The target is a phosphopantetheine-binding protein from Corynebacterium: MSEPISEPTGQPTEQPPMTLSQLRADIAAILDCDPDALSDDVPLTDQGMDSIRLVTLAENWRLAGYNVQFHVLFEQPYLRQWLAAFAEN

The starting design is a 71-residue minibinder: SDADRRLERILRSMSDEQLDDLAENLAEALRILEAKLEERGSERLDAAVRFIAYILDRVRRFIQERAARNA

Predicted starting complex, target first:
Amino acid sequence: MSEPISEPTGQPTEQPPMTLSQLRADIAAILDCDPDALSDDVPLTDQGMDSIRLVTLAENWRLAGYNVQFHVLFEQPYLRQWLAAFAEN
Amino acid sequence: SDADRRLERILRSMSDEQLDDLAENLAEALRILEAKLEERGSERLDAAVRFIAYILDRVRRFIQERAARNA
């Protein structure tokens, strides 16, 4: 009973923020296409994104250390909107 | 279907810890989106809720089946 839990209170900022370039590259890879072939103006579901690929991406990102908000990925249809899933707030 | 086979392959490659983590994150996302749907219904939100519920059900069944095999 003399073993206190010691936790650091510093900022957990070891992972660099997700960038649109990295996001595009990761999405292109799961869709098996060139990043330049992805359209910002077409819903990802119309470009081959499905719920299985979405789950795979999200889990891979979490394993890489990102704090990913899954509901944003399911809610938002466009590539640029997915950047909001990585907000640290 | 091809989508079902891809999901099965992904789940089979995951550890028990990874599967539990996935199920928890899907359940949290489902709760969030269900609450939003209750406030303001929309077709997109309804479709998202149905997709998550389907995937979560598949993940939970897979966990149960693997646990039963190892019992």
């Amino acid at each position: 009973m003399s073993e206190p839990i010691s936790e650091p209170t510093g900022q957990p900022t070891e992972q660099p923020p997700m960038t649109l370039s990295q996001l595009r590259a990761d999405i292109a890879a799961i869709l098996d296409c060139d990043p330049d072939a992805l359209s910002d103006d077409v819903p990802l579901t119309d470009q081959g994104m499905d719920s299985i690929r979405l789950v795979t991406l999200a889990e891979n990102w979490r394993l890489a250390g990102y704090n990913v908000q899954f509901h944003v990925l399911f809610e938002q249809p466009y590539l640029r909107q997915w950047l909001a899933a990585f907000a640290e707030n | 279907s091809d989508a079902d086979r891809r999901l099965e392959r992904i789940l089979r490659s995951m550890s028990d810890e990874q599967l539990d983590d996935l199920a928890e994150n899907l359940a949290e996302a489902l709760r969030i989106l269900e609450a939003k749907l209750e406030e303001r219904g929309s077709e997109r939100l309804d479709a998202a809720v149905r997709f998550i519920a389907y995937i979560l059900d598949r993940v939970r069944r897979f966990i149960q089946e693997r646990a039963a095999r190892n019992a």

The site on the target is mostly helical. One stretch runs from Ser51 to Leu63 and includes the nonpolar Ile52 and Val55, while another presents Phe70, His71, Phe74 and Glu75. Three binder helices meet this surface. All binding effects here are estimated from computed structures and have not been tested in the lab. Each variant is compared with the working design, the best sequence up to that point.

## Asn25 to Val

Binder Asn25, in helix 2, hydrogen-bonds to target Arg62 and touches Phe70. What happens with a nonpolar valine?

Prediction: The mutation is computed to be neutral, so Asn25 stays. Valine touches both target residues without the hydrogen bond, suggesting that the bond adds little.

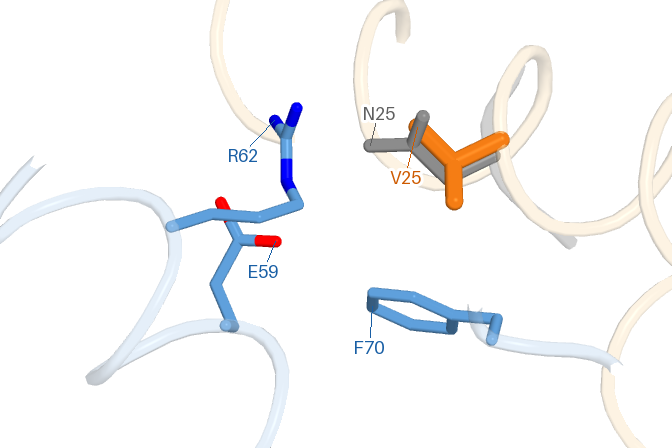
Asn25 to Val, with the old side chain gray, the new one orange, and target Glu59, Arg62 and Phe70 blue. Throughout, dashed lines are the polar contacts of just the one model drawn; a bond that most other predictions lack is treated as absent in the text.

## Leu22 to Lys

Binder Leu22, also in helix 2, rests against target Val55 and Phe70. How does lysine fare there?

Prediction: Binding is expected to weaken, and Leu22 stays. The variant cannot be placed reliably on the target, perhaps because a charge suits this nonpolar patch poorly.

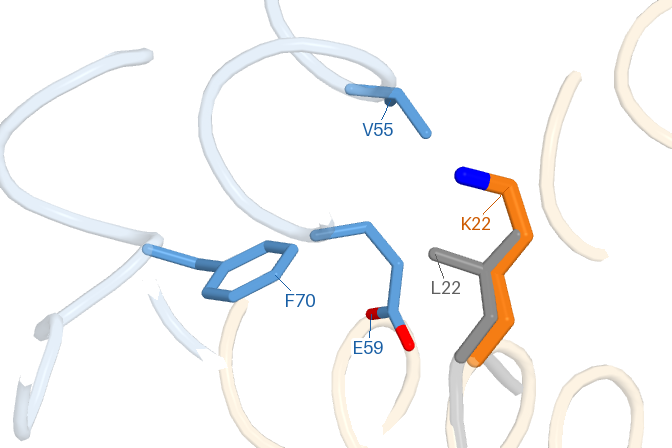
Leu22 to Lys, overlaid on the working design's pose, with target Val55, Glu59 and Phe70.

## Ile52 to Ala

The binder's own Ile52, in helix 3, contacts target Phe74. What does trimming it to alanine do?

Prediction: The variant is predicted to bind far more tightly and becomes the working design. Alanine still touches target Phe74, and binder Leu33 now joins it, although binder Asn25 loses its hydrogen bond. A smaller side chain probably lets the helices settle around the ring.

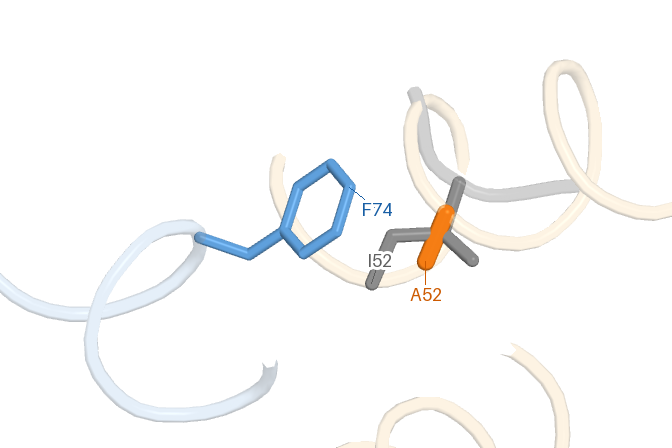
Binder Ile52 to Ala, beside target Phe74.

## Ile55 to Tyr

Binder Ile55, in helix 3, meets target Ser51 and Val55. What about tyrosine?

Prediction: The change is computed to be unfavorable and is dropped. Tyrosine keeps both contacts, adds target Ile52, and hydrogen-bonds to that residue's backbone and to Ser51. However, binder Arg6 loses its salt bridge to target Asp50, so fitting the ring may disturb the wider interface.

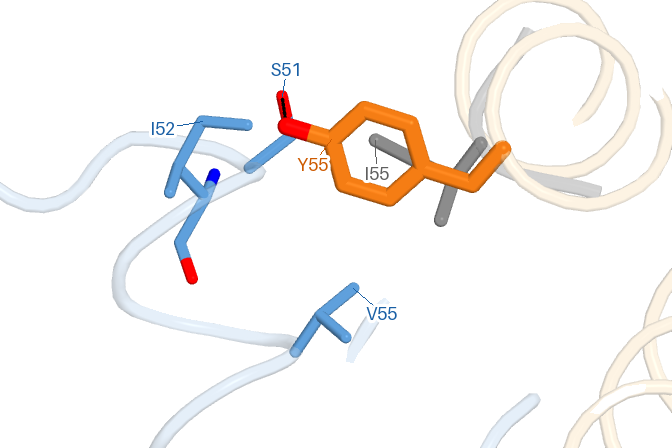
Ile55 to Tyr, with target Ser51, Ile52 and Val55.

## Ile10 to Leu

In helix 1, binder Ile10 lies against target Thr56. Does its isomer leucine behave differently?

Prediction: Leucine is predicted to strengthen binding and is carried forward. It touches the same residue, so the contacts do not explain the gain. Leucine's greater preference for helices may contribute.

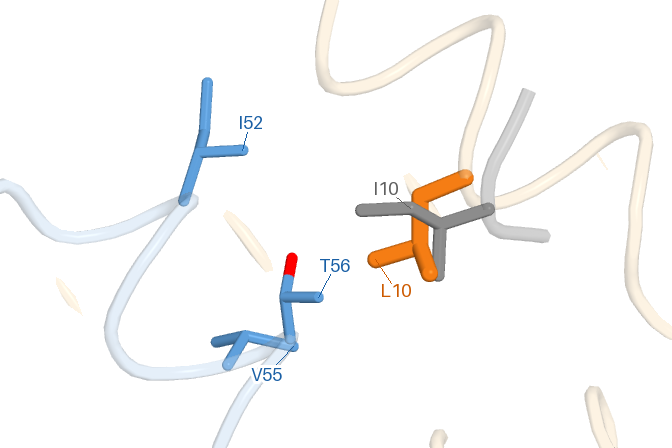
Ile10 to Leu, near target Ile52, Val55 and Thr56.

## Ala48 to Trp

Binder Ala48, in helix 3, touches target Phe74. What if it becomes tryptophan?

Prediction: The variant is far inferior by the score, and Ala48 stays. Tryptophan reaches target Thr45, Asp50, Ser51 and Leu54 as well as Phe74, but binder Leu45 and Ile55 lose contact with target Glu75 and Ser51, respectively. Its bulk likely displaces helix 3.

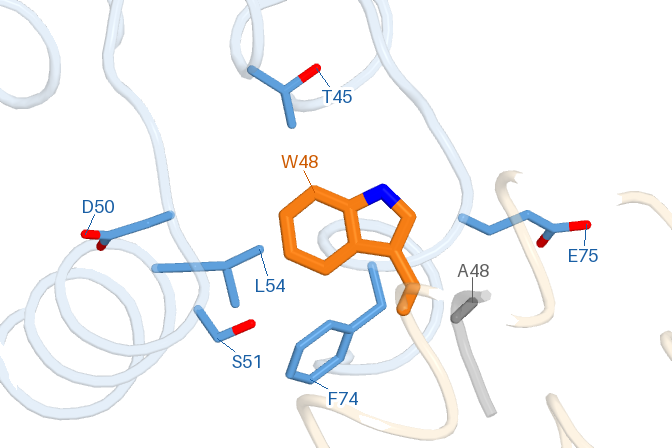
Ala48 to Trp, among target Thr45, Asp50, Ser51, Leu54 and Phe74.

## Leu10 to Ala

Binder Leu10 now provides the contact with target Thr56. How does alanine compare?

Prediction: Alanine is predicted to be deleterious, so leucine remains. It touches target Ile52 instead and is probably too short to fill the space beside Thr56.

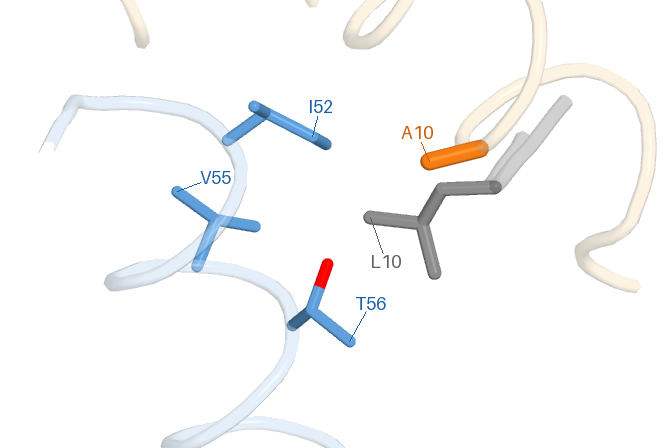
Leu10 to Ala, with target Ile52, Val55 and Thr56.

## Ala48 to Phe

What happens when binder Ala48, next to target Phe74, becomes a phenylalanine itself?

Prediction: Modeled binding is much weaker, and alanine is retained. The ring meets target Phe74 and Glu75, while binder Arg44 loses target Pro77 and binder Leu45 loses Glu75. Both aromatics tried here cost their neighbors contacts, which suggests limited room.

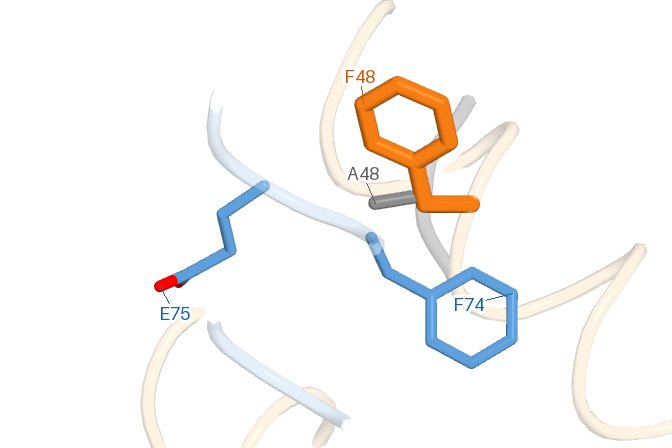
Ala48 to Phe, beside target Phe74 and Glu75.

## Ala52 to Met

Binder Ala52 also sits against target Phe74. How does a flexible methionine do?

Prediction: It is computed to be strongly unfavorable, so Ala52 stays. Methionine keeps the contact, but binder Leu26 loses target Phe74 and binder Leu45 loses target Glu75. Like isoleucine, it seems too large here.

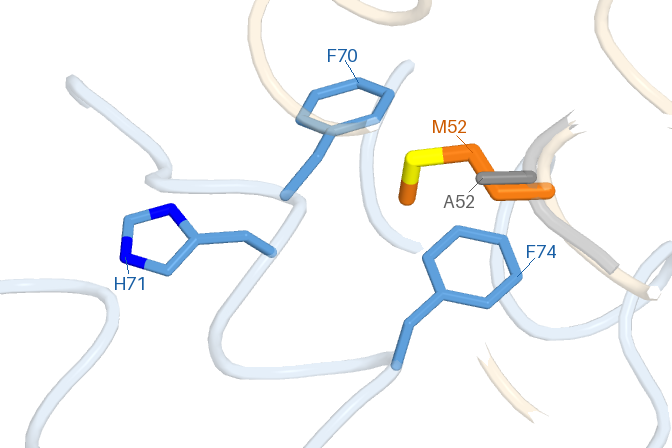
Ala52 to Met, with target Phe70, His71 and Phe74.

## Leu10 to Met

What does methionine do in place of binder Leu10, against target Thr56?

Prediction: The swap is predicted to be neutral, and Leu10 stays. Methionine touches target Thr56 and Glu59. This position appears to prefer a fairly long side chain without isoleucine's branch next to the backbone.

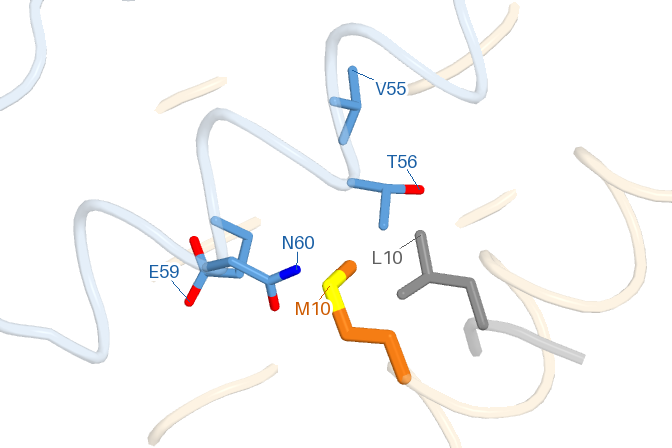
Leu10 to Met, near target Val55, Thr56, Glu59 and Asn60.

## Arg44 to Trp

Binder Arg44, in helix 3, leans on Pro77 in a target loop. What is the effect of tryptophan?

Prediction: The variant is predicted to bind more weakly and is set aside. Tryptophan contacts target Glu75 instead, and binder Asn25 loses target Phe70. The new contact apparently does not make up for those lost.

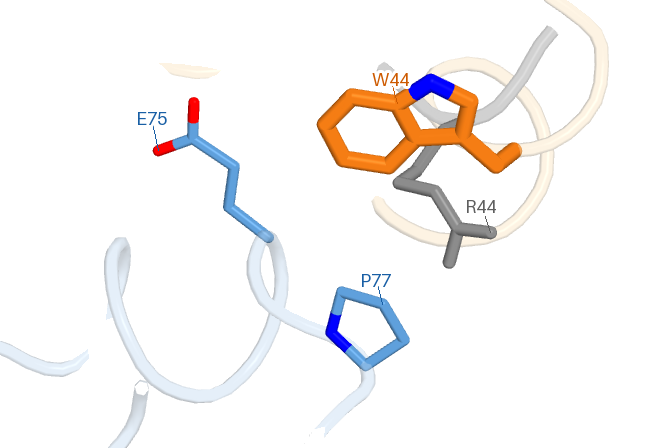
Arg44 to Trp, with target Glu75 and Pro77.

## Ile32 to Trp

Binder Ile32, in helix 2, contacts target His71. Does tryptophan make a difference here?

Prediction: The two are about level by the score, so Ile32 stays. Tryptophan touches target His71 and Glu75, while binder Lys36 loses its salt bridge to Glu75. Gain and loss may cancel.

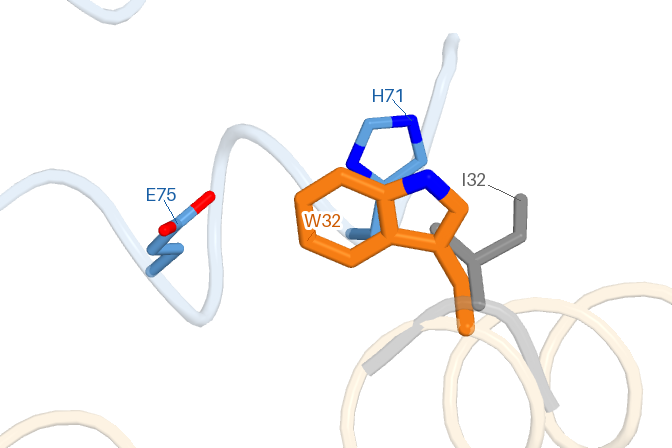
Ile32 to Trp, beside target His71 and Glu75.

## Phe51 to Gly

Binder Phe51, in helix 3, lies against target Ser51 and Phe74. What follows when glycine removes the side chain?

Prediction: The mutation is predicted to be highly beneficial and enters the working design. Glycine only grazes those residues, while binder Arg6 gains a hydrogen bond to the backbone of target Ile30. Glycine usually destabilizes helices, so the ring may have been obstructing a better fit.

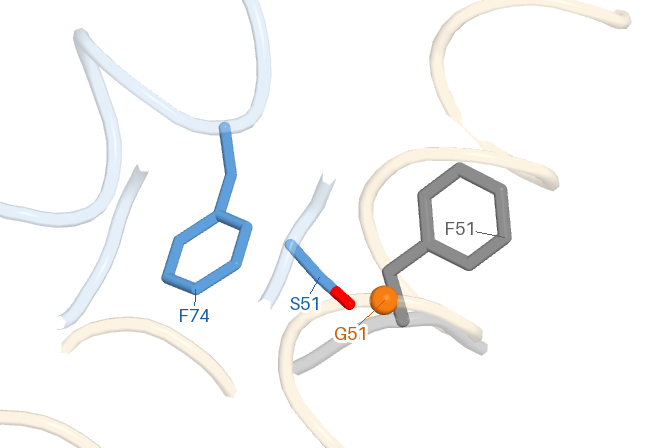
Phe51 to Gly, with target Ser51 and Phe74.

## Arg6 to Asn

Binder Arg6, in helix 1, now has that bond to target Ile30 and a salt bridge to target Asp32. What if it becomes asparagine?

Prediction: Computed binding is essentially unchanged, and Arg6 stays. Asparagine makes no consistent target contact, suggesting that arginine's polar links bring little net benefit.

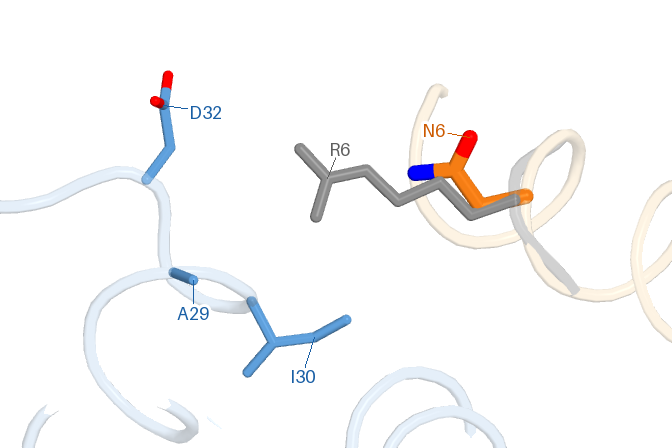
Arg6 to Asn, near target Ala29, Ile30 and Asp32.

## Leu45 to Phe

Binder Leu45, in helix 3, touches target Glu75. How does phenylalanine compare?

Prediction: The effect is computed to be neutral, so Leu45 remains. The ring keeps the contact and seems to have room. Elsewhere, binder Arg6 loses its hydrogen bond and binder Asp2 approaches the like-charged target Asp32, without evident net cost.

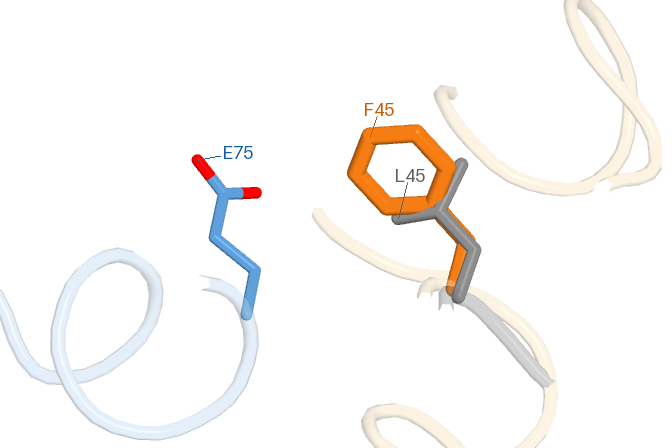
Leu45 to Phe, beside target Glu75.

## Leu26 to Pro

Binder Leu26, in helix 2, contacts target Val55, Phe70 and Phe74. What does proline do here?

Prediction: It is predicted to weaken binding greatly, and Leu26 stays. No reliable bound arrangement emerges. Proline lacks the backbone hydrogen that a helix needs, so it probably distorts helix 2 while also removing central nonpolar contacts.

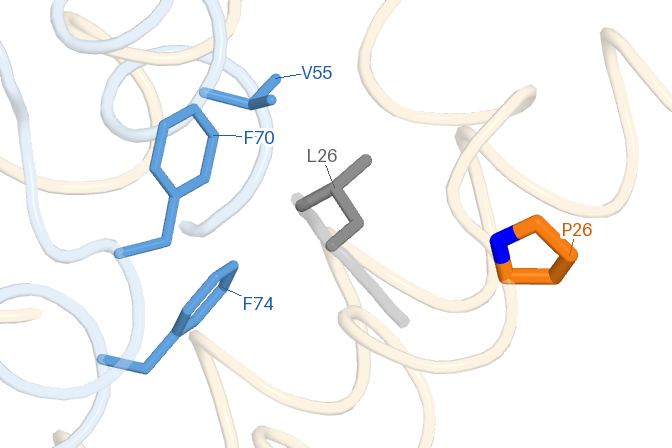
Leu26 to Pro, overlaid on the working design's pose, with target Val55, Phe70 and Phe74.

## Arg6 to Glu

Binder Arg6 still engages target Ile30 and Asp32. Does reversing its charge matter?

Prediction: Glutamate is predicted to bind about as well and is not adopted. It rests against target Thr56 instead, again implying that the salt bridge is dispensable.

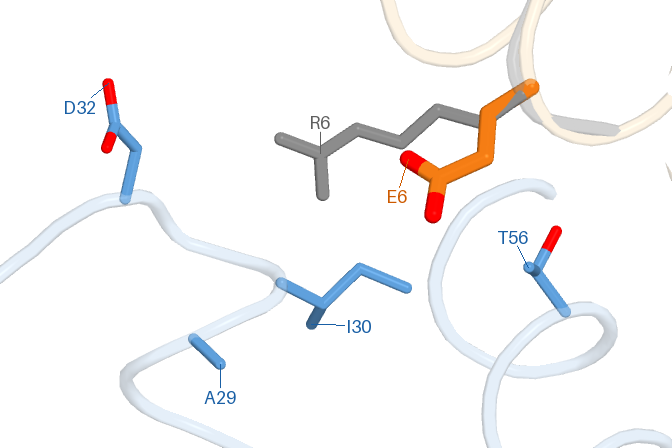
Arg6 to Glu, with target Ile30, Asp32 and Thr56.

## Gln18 to Val

Binder Gln18, early in helix 2, touches target Leu63. How does valine fare?

Prediction: The variant is inferior by the score, so Gln18 stays. Valine loses Leu63 and merely brushes target Glu59. Binder Leu22 gains target Val55, but binder Leu10 loses Glu59 and binder Arg6 loses its hydrogen bond. Valine may lack the reach needed here.

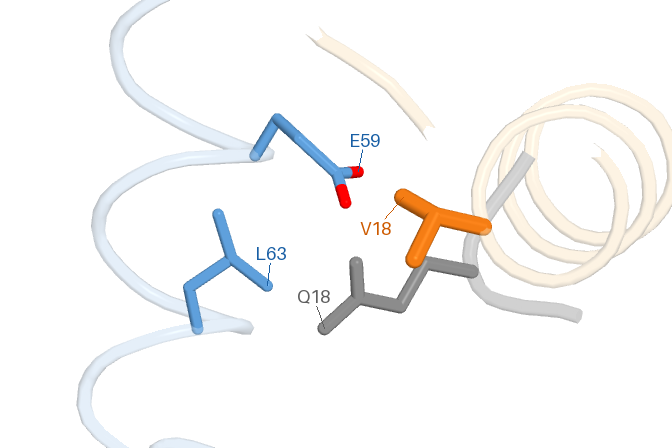
Gln18 to Val, near target Glu59 and Leu63.

## Arg6 to Leu

What if a nonpolar leucine replaces binder Arg6, the partner of target Ile30 and Asp32?

Prediction: The mutation is computed to be neutral, and Arg6 is kept. Leucine lies against target Ile52 and Arg53. Positive, negative, polar and nonpolar side chains all fare alike, so this position probably contributes little.

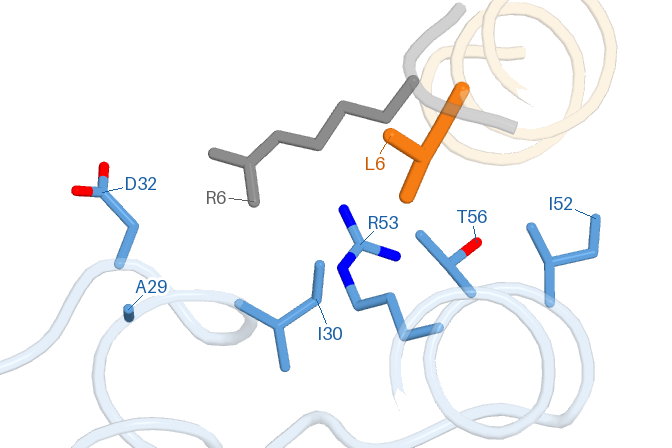
Arg6 to Leu, with target Ile30, Asp32, Ile52 and Arg53.

## What the target wants

The best design overall combines Ile10 to Leu, Phe51 to Gly and Ile52 to Ala, and is predicted to bind far more tightly than the start: SDADRRLERLLRSMSDEQLDDLAENLAEALRILEAKLEERGSERLDAAVRGAAYILDRVRRFIQERAARNA

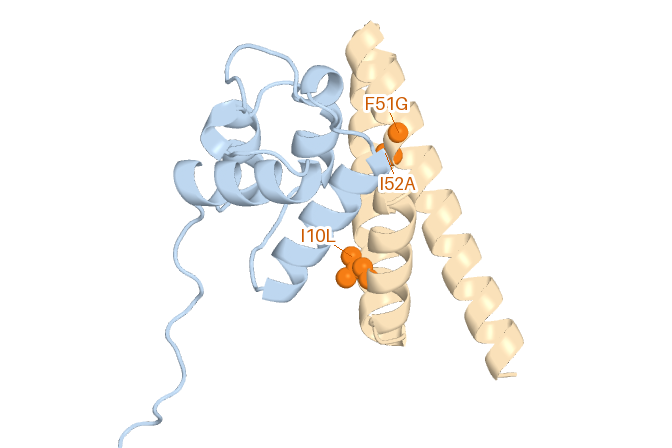
The final complex, with the target pale blue, the binder pale orange and the side chains that differ from the start as orange spheres.

The predictions favor a nonpolar core over target Val55, Phe70 and Phe74, supplied by binder Leu22 and Leu26 and flanked by Ala29, Leu33 and Ile55. Where helix 3 passes target Phe74, they favor very small residues: alanine at binder positions 48 and 52, and glycine at 51. The largest computed gains come from removing bulk in this region.

Around that core, the models prefer leucine or methionine at binder position 10, against target Thr56. They also favor keeping binder Gln18 by target Leu63 and binder Arg44 by target Pro77. Binder position 6 accepts varied chemistry, and positions 25, 32 and 45 each tolerate the one substitution tried.

The changes to avoid in the binder, by these predictions, are large side chains at 48, 51 and 52, tyrosine at 55, alanine at 10, lysine at 22 and proline at 26. On this modeled surface, a close fit between helices appears to matter more than extra contacts from any one side chain.